Editing a minibinder against a Clostridium DUF4097 domain-containing protein

The target, a DUF4097 domain-containing protein from Clostridium, has this sequence: MKNSSGNFDLKGKSGKVIVDYKEFENQNINIETLSGSVTLELPRTAEFFIEAETSSGKFQTDFPIKMAEDTDKRNIRGEVGGKNNKVSIKTSSGSMKILKK

The starting binder, 84 residues long, has this one: LDSNKIILPLGDDEDDYEDDQRAKIKVVISDGNLSYKIEESKGKFILPILYDPKKNYLKAELYDKDDKSKILDEFEITYKDKSN

Modelled complex:
Amino acid sequence: MKNSSGNFDLKGKSGKVIVDYKEFENQNINIETLSGSVTLELPRTAEFFIEAETSSGKFQTDFPIKMAEDTDKRNIRGEVGGKNNKVSIKTSSGSMKILKK
Amino acid sequence: LDSNKIILPLGDDEDDYEDDQRAKIKVVISDGNLSYKIEESKGKFILPILYDPKKNYLKAELYDKDDKSKILDEFEITYKDKSN
Repeated sequence: MKNSSGNFDLKGKSGKVIVDYKEFENQNINIETLSGSVTLELPRTAEFFIEAETSSGKFQTDFPIKMAEDTDKRNIRGEVGGKNNKVSIKTSSGSMKILKK
Repeated sequence: LDSNKIILPLGDDEDDYEDDQRAKIKVVISDGNLSYKIEESKGKFILPILYDPKKNYLKAELYDKDDKSKILDEFEITYKDKSN
């Protein structure tokens, strides 16, 4: 039985955070910062639901996201492939990147 | 064989400055014992994403290398069991 699911909440302030997944399946992660930037590096085959929220930051991704109807610059909701994984990233002013490895 | 990991860079870039380590890191785990090695490389600190369900909380404090009382940044990580 694998108990290390990789589900976590991370809270940071102004420092950068990079999360690098070698394998990305059945994960539910939440990352919250104030002004720190967040980069998530995922396998090219990753499938996930994304919620990204910021007050004045930016969101960038290499994945083809199917956006929800209520998405705007500051509130991204969508999915890549299926909802195998769930990703929530929130920052006040940091940048948010979800990149292919 | 790489593992899933969390990387805490102190600087913006991956610049190759030799003296770019201005901070040290202190990691506190929920059972009070650090059981894995934190990799340190020129302004980056690398923490593995925990594989041990007995350790569900981690706090990383980045402090000035010349003054331990000067906290530069901190991160809190709560690992969750799959509940269902």

The site is a pair of target strands, roughly Ser5 to Gly12 and Lys16 to Tyr21, with their adjoining loops. At the start, the binder's first strand pairs with the target around Ile18 and Asp20, and its sixth strand runs along target Asn7 to Lys11. Every structure and binding outcome here is predicted, and none is measured.

Each candidate makes its edits to the binder in the reference, the best design so far, and is compared with it.

1. We begin with leucine in place of Asn4 and tyrosine in place of Phe75. Predicted affinity falls sharply, and the starting design remains the reference. Asn4 hydrogen-bonds to the backbone of target Lys22 and Glu23, which a leucine side chain cannot do. Phe75 rests against target Gly12, Gly15 and Val17, where an added hydroxyl may fit poorly. The candidate has no reliable pose, so we cannot tell which matters.

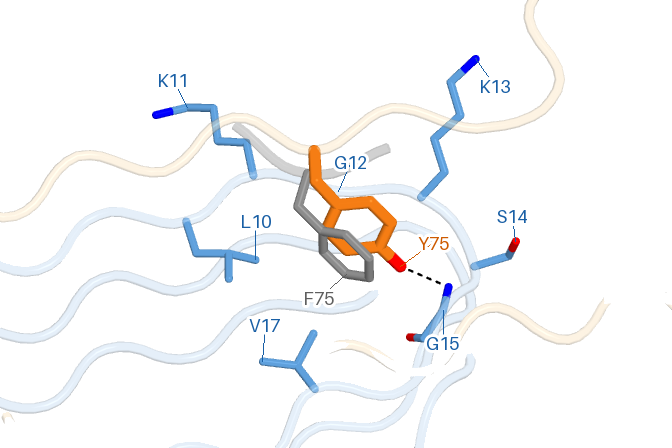
Tyrosine in place of Phe75 near target Gly12, Gly15 and Val17, with the old side chain gray, the new one orange and target residues blue. Dashes in these pictures mark polar contacts in a single prediction; the text counts only contacts that most of the models share.

2. Glutamate in place of Pro9, with tyrosine in place of Asp81, is predicted to improve binding. Pro9 leans on target Lys16 and Ile18 but has no backbone NH to donate. Glu9 keeps the Lys16 contact and adds a backbone hydrogen bond to it, plausibly extending the strand pairing. Position 81 has no lasting target contact before or after. Both edits are carried forward as the new reference.

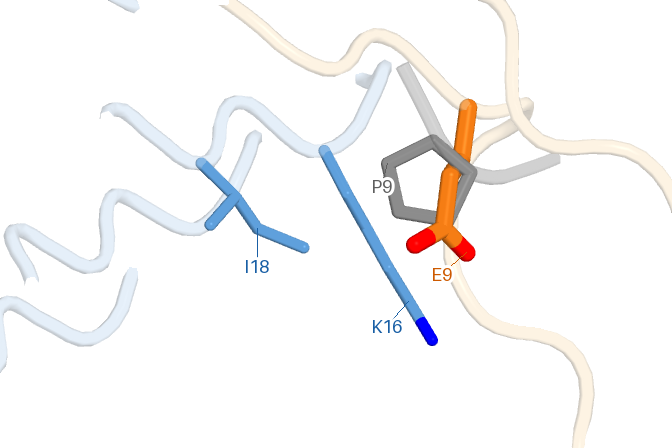
Glutamate in place of Pro9, with target Lys16 and Ile18.

3. With valine in place of Ile6 and asparagine in place of Lys82, predicted affinity holds about level. Val6 keeps target Phe8 and also touches Val19. Lys82 only grazes target Asn7, whereas Asn82 makes a backbone hydrogen bond with target Ser5. The extra contacts bring no clear benefit, and candidate 2 remains the reference.

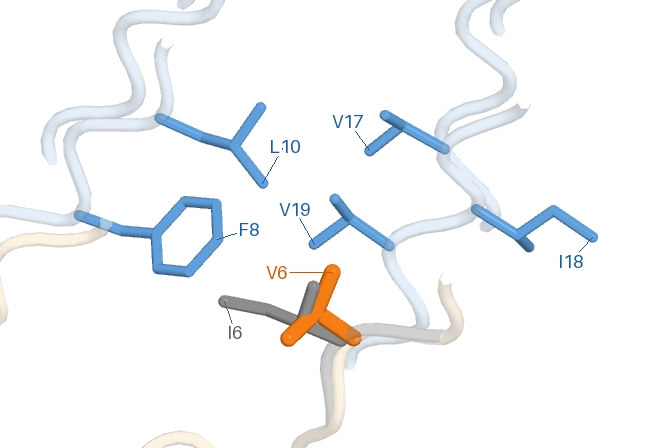
Valine in place of Ile6, with target Phe8, Leu10 and Val19.

4. Next come glutamate in place of Lys5 and proline in place of Asp13. Predicted affinity rises, and this becomes the reference. Position 5 keeps its backbone bond to target Asp20 but gives up a salt bridge, while position 13, in a loop, has no steady contact either way. Elsewhere, binder Ile6 gains target Val19, and Ile29 takes over from Ile49 against target Phe8. That repacking, or a stiffer loop, might help, but the contacts offer no clear explanation.

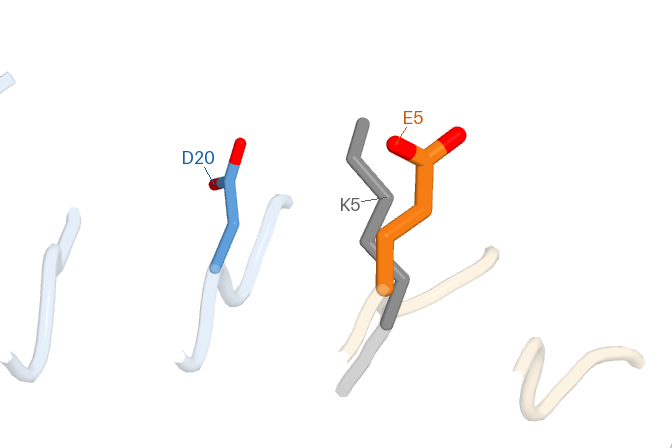
Glutamate in place of Lys5, with target Asp20.

5. Serine in place of Tyr81 and leucine in place of Lys82 are predicted to impair binding severely, and neither is kept. In the current reference, Tyr81 lies against target Ser4 and Lys82 makes a backbone bond with target Ser5. Both contacts vanish, suggesting that the end of the sixth strand comes loose. Binder Ile6 and Ile29 also lose their newly gained packing.

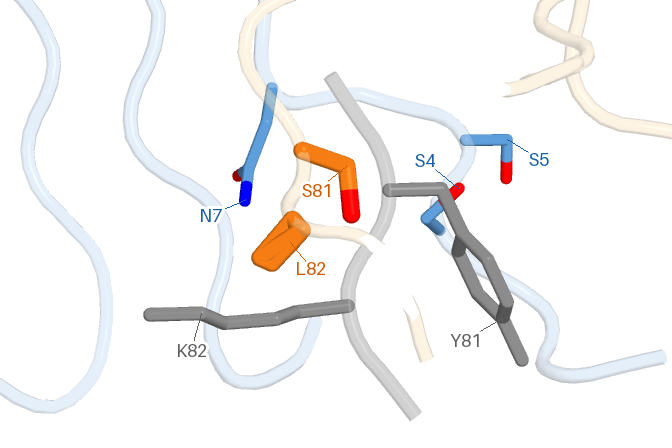
Serine in place of Tyr81 and leucine in place of Lys82, with target Ser4, Ser5 and Asn7.

6. For leucine in place of Ile77 and glutamate in place of Lys80, predicted affinity is essentially unchanged. Leu77 covers target Phe8 and Leu10 as isoleucine does, and Glu80 retains the backbone bond to target Asn7. A similar hydrophobic side chain seems acceptable at 77, and a reversed charge at 80. We stay with candidate 4.

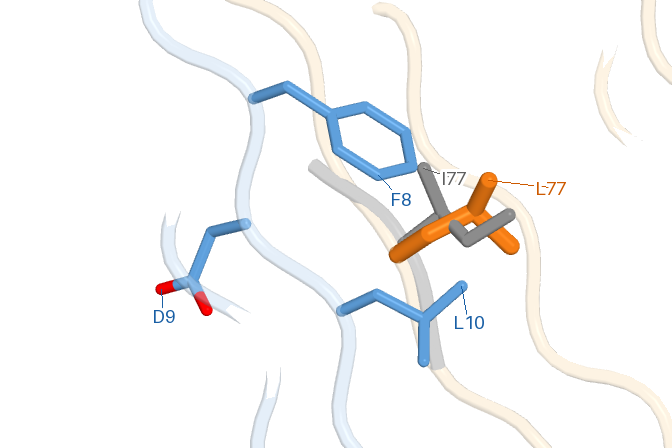
Leucine in place of Ile77, with target Phe8, Asp9 and Leu10.

7. Now take leucine in place of Ile7 and glutamate in place of Lys82. Predicted affinity falls, so the reference stands. Both positions keep their backbone bonds, to target Ile18 and Ser5 respectively, and Leu7 even adds packing against Ile18. The contacts do not account for the decline.

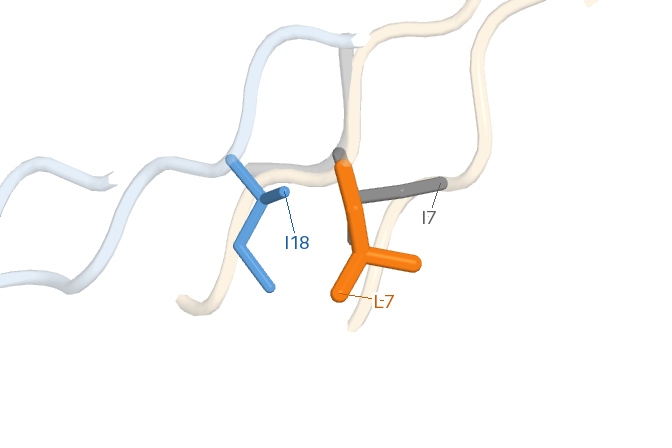
Leucine in place of Ile7, with target Ile18.

8. Glutamate in place of Tyr79, together with valine in place of Lys80, makes predicted affinity fall steeply. The Tyr79 ring spans target Gly6, Asn7 and Phe8, while Glu79 touches only Phe8, which also loses binder Ile29. Val80 preserves the backbone bond to target Asn7. Trading a broad ring for a charge beside Phe8 is the likelier cause, though the edits are not separated. Both are dropped.

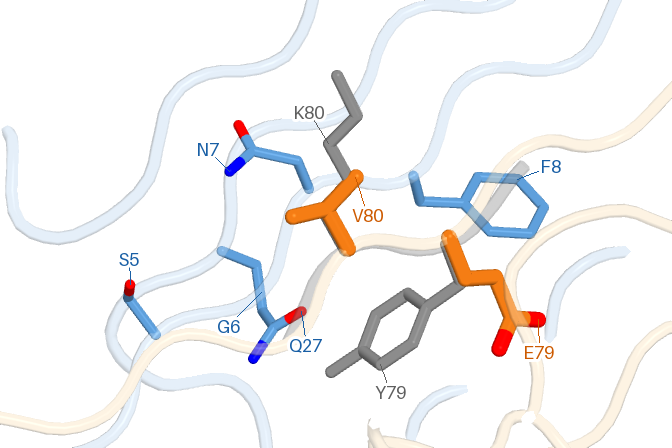
Glutamate in place of Tyr79 and valine in place of Lys80, with target Gly6, Asn7 and Phe8.

9. This candidate has aspartate in place of Leu8 and histidine in place of Lys80. It is predicted to impair binding and is set aside. Leu8 packs against target Val17, but Asp8 finds no stable partner, and the binder adopts a different pose. His80 still pairs with target Asn7 through its backbone. A short, charged side chain is probably a poor match for the nonpolar Val17.

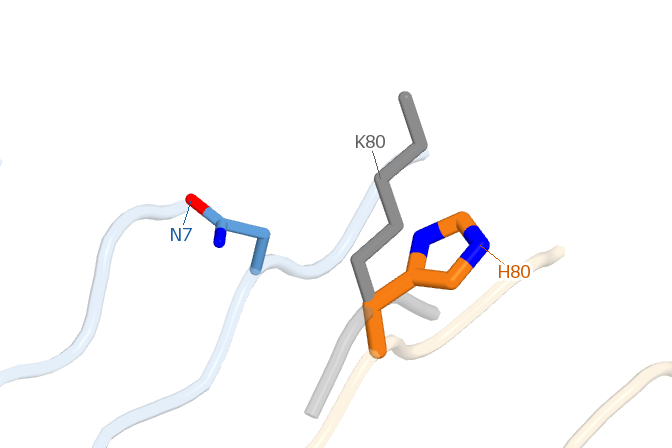
Histidine in place of Lys80, with target Asn7.

10. Glycine in place of Asp2 and glutamate in place of Asp15 leave predicted affinity about where it is. Gly2 removes a negative charge close to target Glu23, along with most of the contact there. Position 15 loses a faint touch on target Ser14. These loop contacts appear to count for little, and the reference is unchanged.

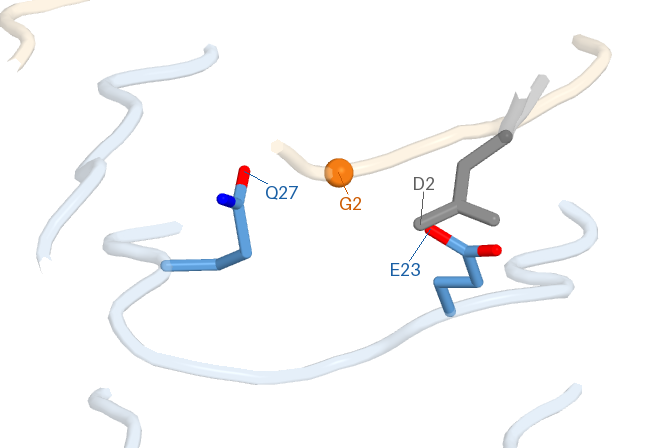
Glycine in place of Asp2, with target Glu23 and Gln27, the old binder laid onto the new pose.

11. With leucine in place of Ile29 and alanine in place of Lys82, predicted affinity falls. Ile29 reaches target Phe8 from the binder's second strand, and leucine, which branches differently, does not hold that contact. Ala82 merely brushes target Ser5, losing the backbone bond, and binder Glu74 loses its bond to target Lys13. Any of these losses could contribute, and we keep the reference.

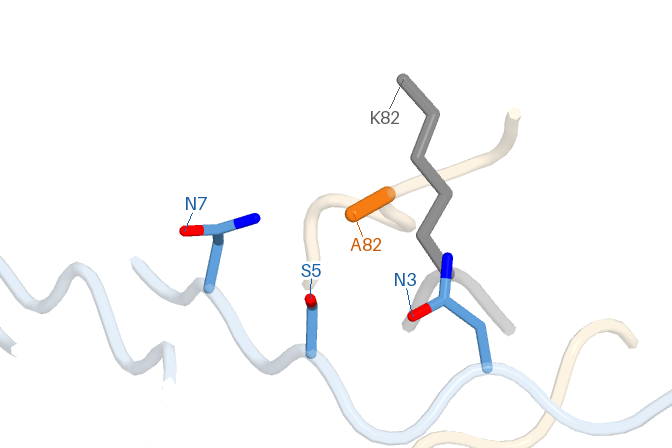
Alanine in place of Lys82, with target Asn3, Ser5 and Asn7.

12. Glutamine in place of Glu9 and phenylalanine in place of Glu76 are predicted to impair binding, and go no further. The backbone bonds to target Lys16 and Lys11 survive, as does the packing on Lys16. Removing two negative charges near these lysines may cost some attraction, although neither glutamate shows a salt bridge. Binder Ile6 also slips off target Val19, and Ile29 off Phe8.

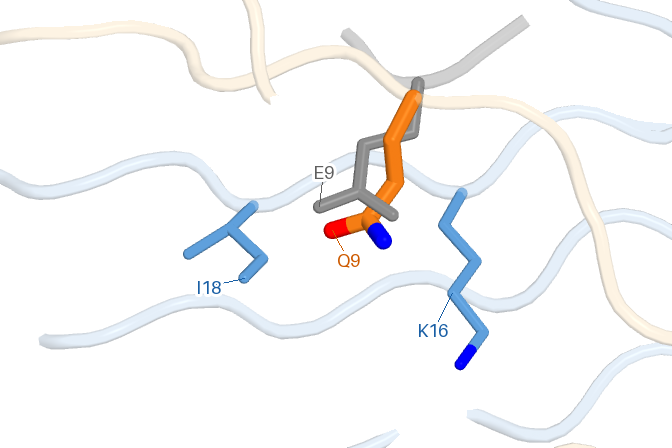
Glutamine in place of Glu9, with target Lys16 and Ile18.

13. Here we have glutamate in place of Asp73 and glutamine in place of Glu74. Predicted affinity falls, leaving the reference as it is. Asp73 hydrogen-bonds to the backbone of target Ser14 and Gly15, whereas the longer Glu73 bonds only to Ser14. Gln74 keeps the contacts with target Lys13 but lacks a complementary charge. Aspartate's short reach may suit this turn, though the lost charge could matter too.

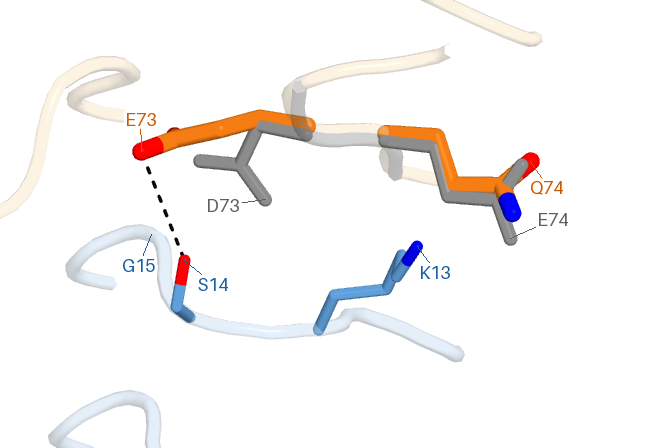
Glutamate in place of Asp73 and glutamine in place of Glu74, with target Lys13, Ser14 and Gly15.

14. Histidine in place of Asn4, paired with glutamate in place of Thr78, has little effect on predicted affinity. His4 still packs on target Tyr21 and now hydrogen-bonds to it instead of to the Lys22 backbone, perhaps an even exchange. Glu78 maintains the backbone bond to target Asp9, despite their like charges. Candidate 4 is still the reference.

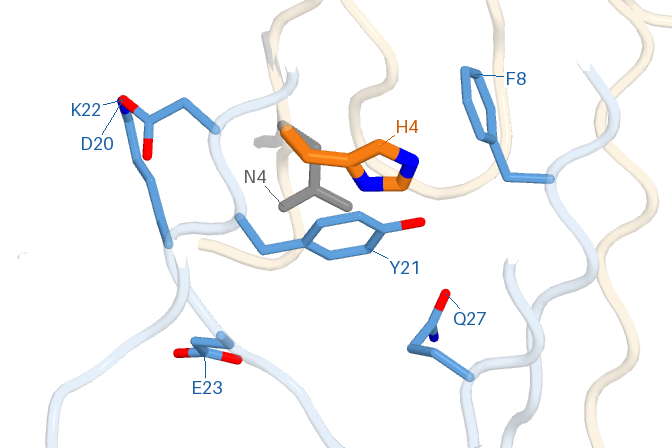
Histidine in place of Asn4, with target Tyr21, Lys22 and Glu23.

15. The edits are tyrosine in place of Ile29 and histidine in place of Lys80. Predicted affinity falls, and both are discarded. Like leucine before it, Tyr29 loses target Phe8, and again binder Glu74 lets go of target Lys13 and Tyr79 of Gly6. His80 keeps its bond to target Asn7 and adds contact with Phe8. The recurring losses suggest that isoleucine at 29 helps seat the sixth strand.

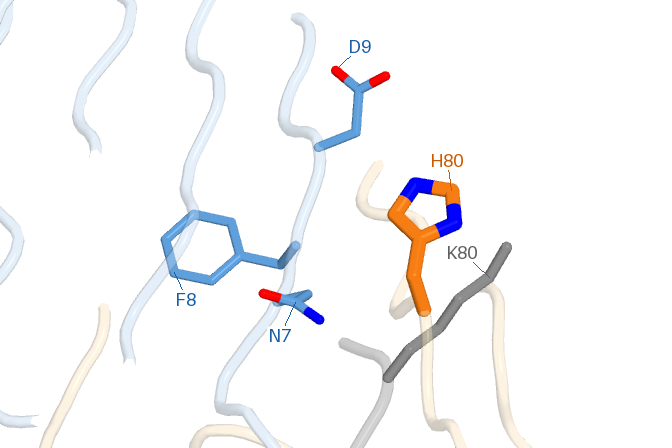
Histidine in place of Lys80, with target Asn7, Phe8 and Asp9.

16. Given tyrosine in place of Glu9 and lysine in place of Tyr81, predicted affinity barely moves, so the reference holds. Tyr9 reproduces both the backbone bond and the packing with target Lys16. Lys81 gives up target Ser4 and just skims Ser5 and Gly6, while binder Lys82 gains packing on Ser5. Neither the charge at 9 nor the ring at 81 looks essential.

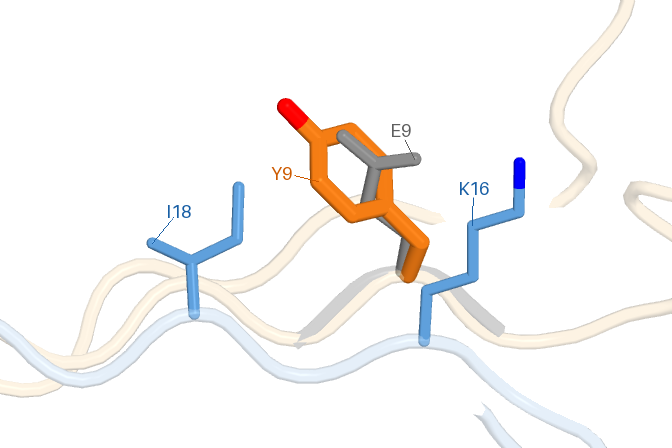
Tyrosine in place of Glu9, with target Lys16 and Ile18.

17. Alanine in place of Glu9 and asparagine in place of Leu72 are predicted to leave binding much the same. Ala9 loses the packing on target Lys16 but keeps the backbone bond, supporting the idea that the main chain matters most here. Position 72 only grazes target Ser14 in either form. Neither edit is adopted.

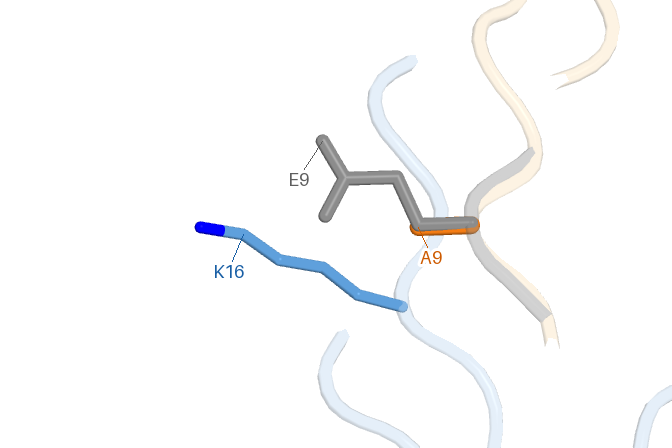
Alanine in place of Glu9, with target Lys16.

18. We turn to valine in place of Ile6 and tyrosine in place of Ile7. Predicted affinity rises, and both edits enter the reference. Val6 retains target Phe8 and Val19, while Tyr7 keeps the backbone bond to target Ile18 and adds packing against it. The ring may cover Ile18 well, and both residues suit strands. Still, leucine makes that contact in candidate 7 without an overall gain, so the contact alone cannot take the credit.

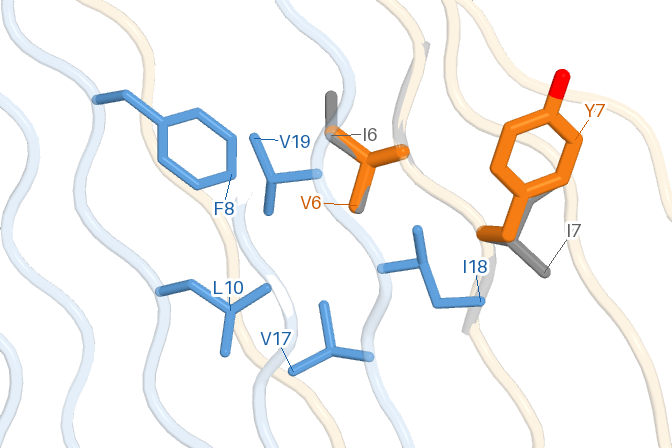
Valine in place of Ile6 and tyrosine in place of Ile7, with target Phe8, Ile18 and Val19.

19. With serine in place of Asp2 and valine in place of Pro48, predicted affinity stays about level. Asp2 scarcely reaches target Lys22, whereas Ser2 packs on Lys22 and Glu23 and hydrogen-bonds to the latter. Position 48 has no steady contact in either form, and binder Glu9 loses its packing on target Lys16. Again, contacts at position 2 seem to add little, and the reference stays.

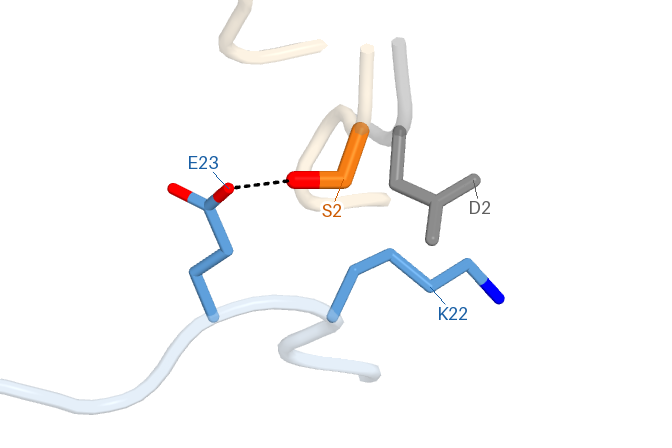
Serine in place of Asp2, with target Lys22 and Glu23.

The best design overall is candidate 18, with a confidently modelled interface and a predicted affinity far above that of the start. Its new residues are Glu5, Val6, Tyr7, Glu9, Pro13 and Tyr81.

Its sequence is: LDSNEVYLELGDPEDDYEDDQRAKIKVVISDGNLSYKIEESKGKFILPILYDPKKNYLKAELYDKDDKSKILDEFEITYKYKSN

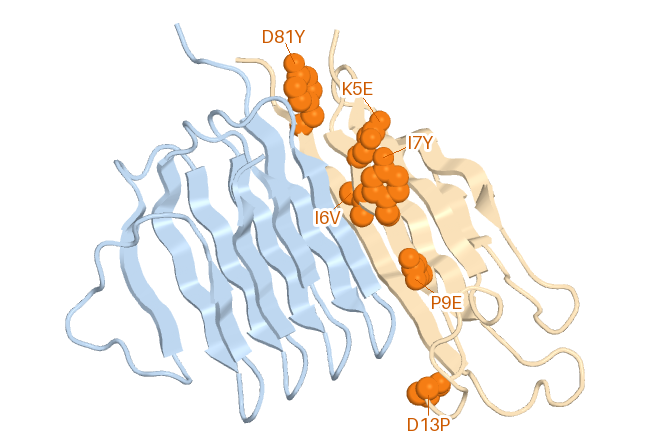
The final complex, with the target pale blue, the binder pale orange and the side chains that differ from the start as orange spheres.

So what does this target want? Because the edits come in pairs, claims about single positions are inferences. The predictions favor two long runs of backbone pairing: binder positions 5, 7 and 9 with target Asp20, Ile18 and Lys16, and positions 74, 76, 78, 80 and 82 with target Lys13, Lys11, Asp9, Asn7 and Ser5. Position 9 accepts varied side chains provided it has a backbone NH, and 78 and 80 tolerate glutamate. The salt bridge from position 5 appears dispensable.

Between these runs, the predictions favor hydrophobic cover for target Phe8, Leu10, Val17 and Val19: valine or isoleucine at binder position 6, leucine at 8, isoleucine at 29, phenylalanine at 75, isoleucine or leucine at 77, and tyrosine at 79. Around the edges, they favor tyrosine at 7 alongside valine at 6, a hydrogen-bonding residue at 4, aspartate at 73 and glutamates at 74 and 76 near the target's lysines. They argue against proline at 9, acidic residues at 8 or 79, replacing Ile29, and changes around 81 and 82 that undo the pairing with target Ser5.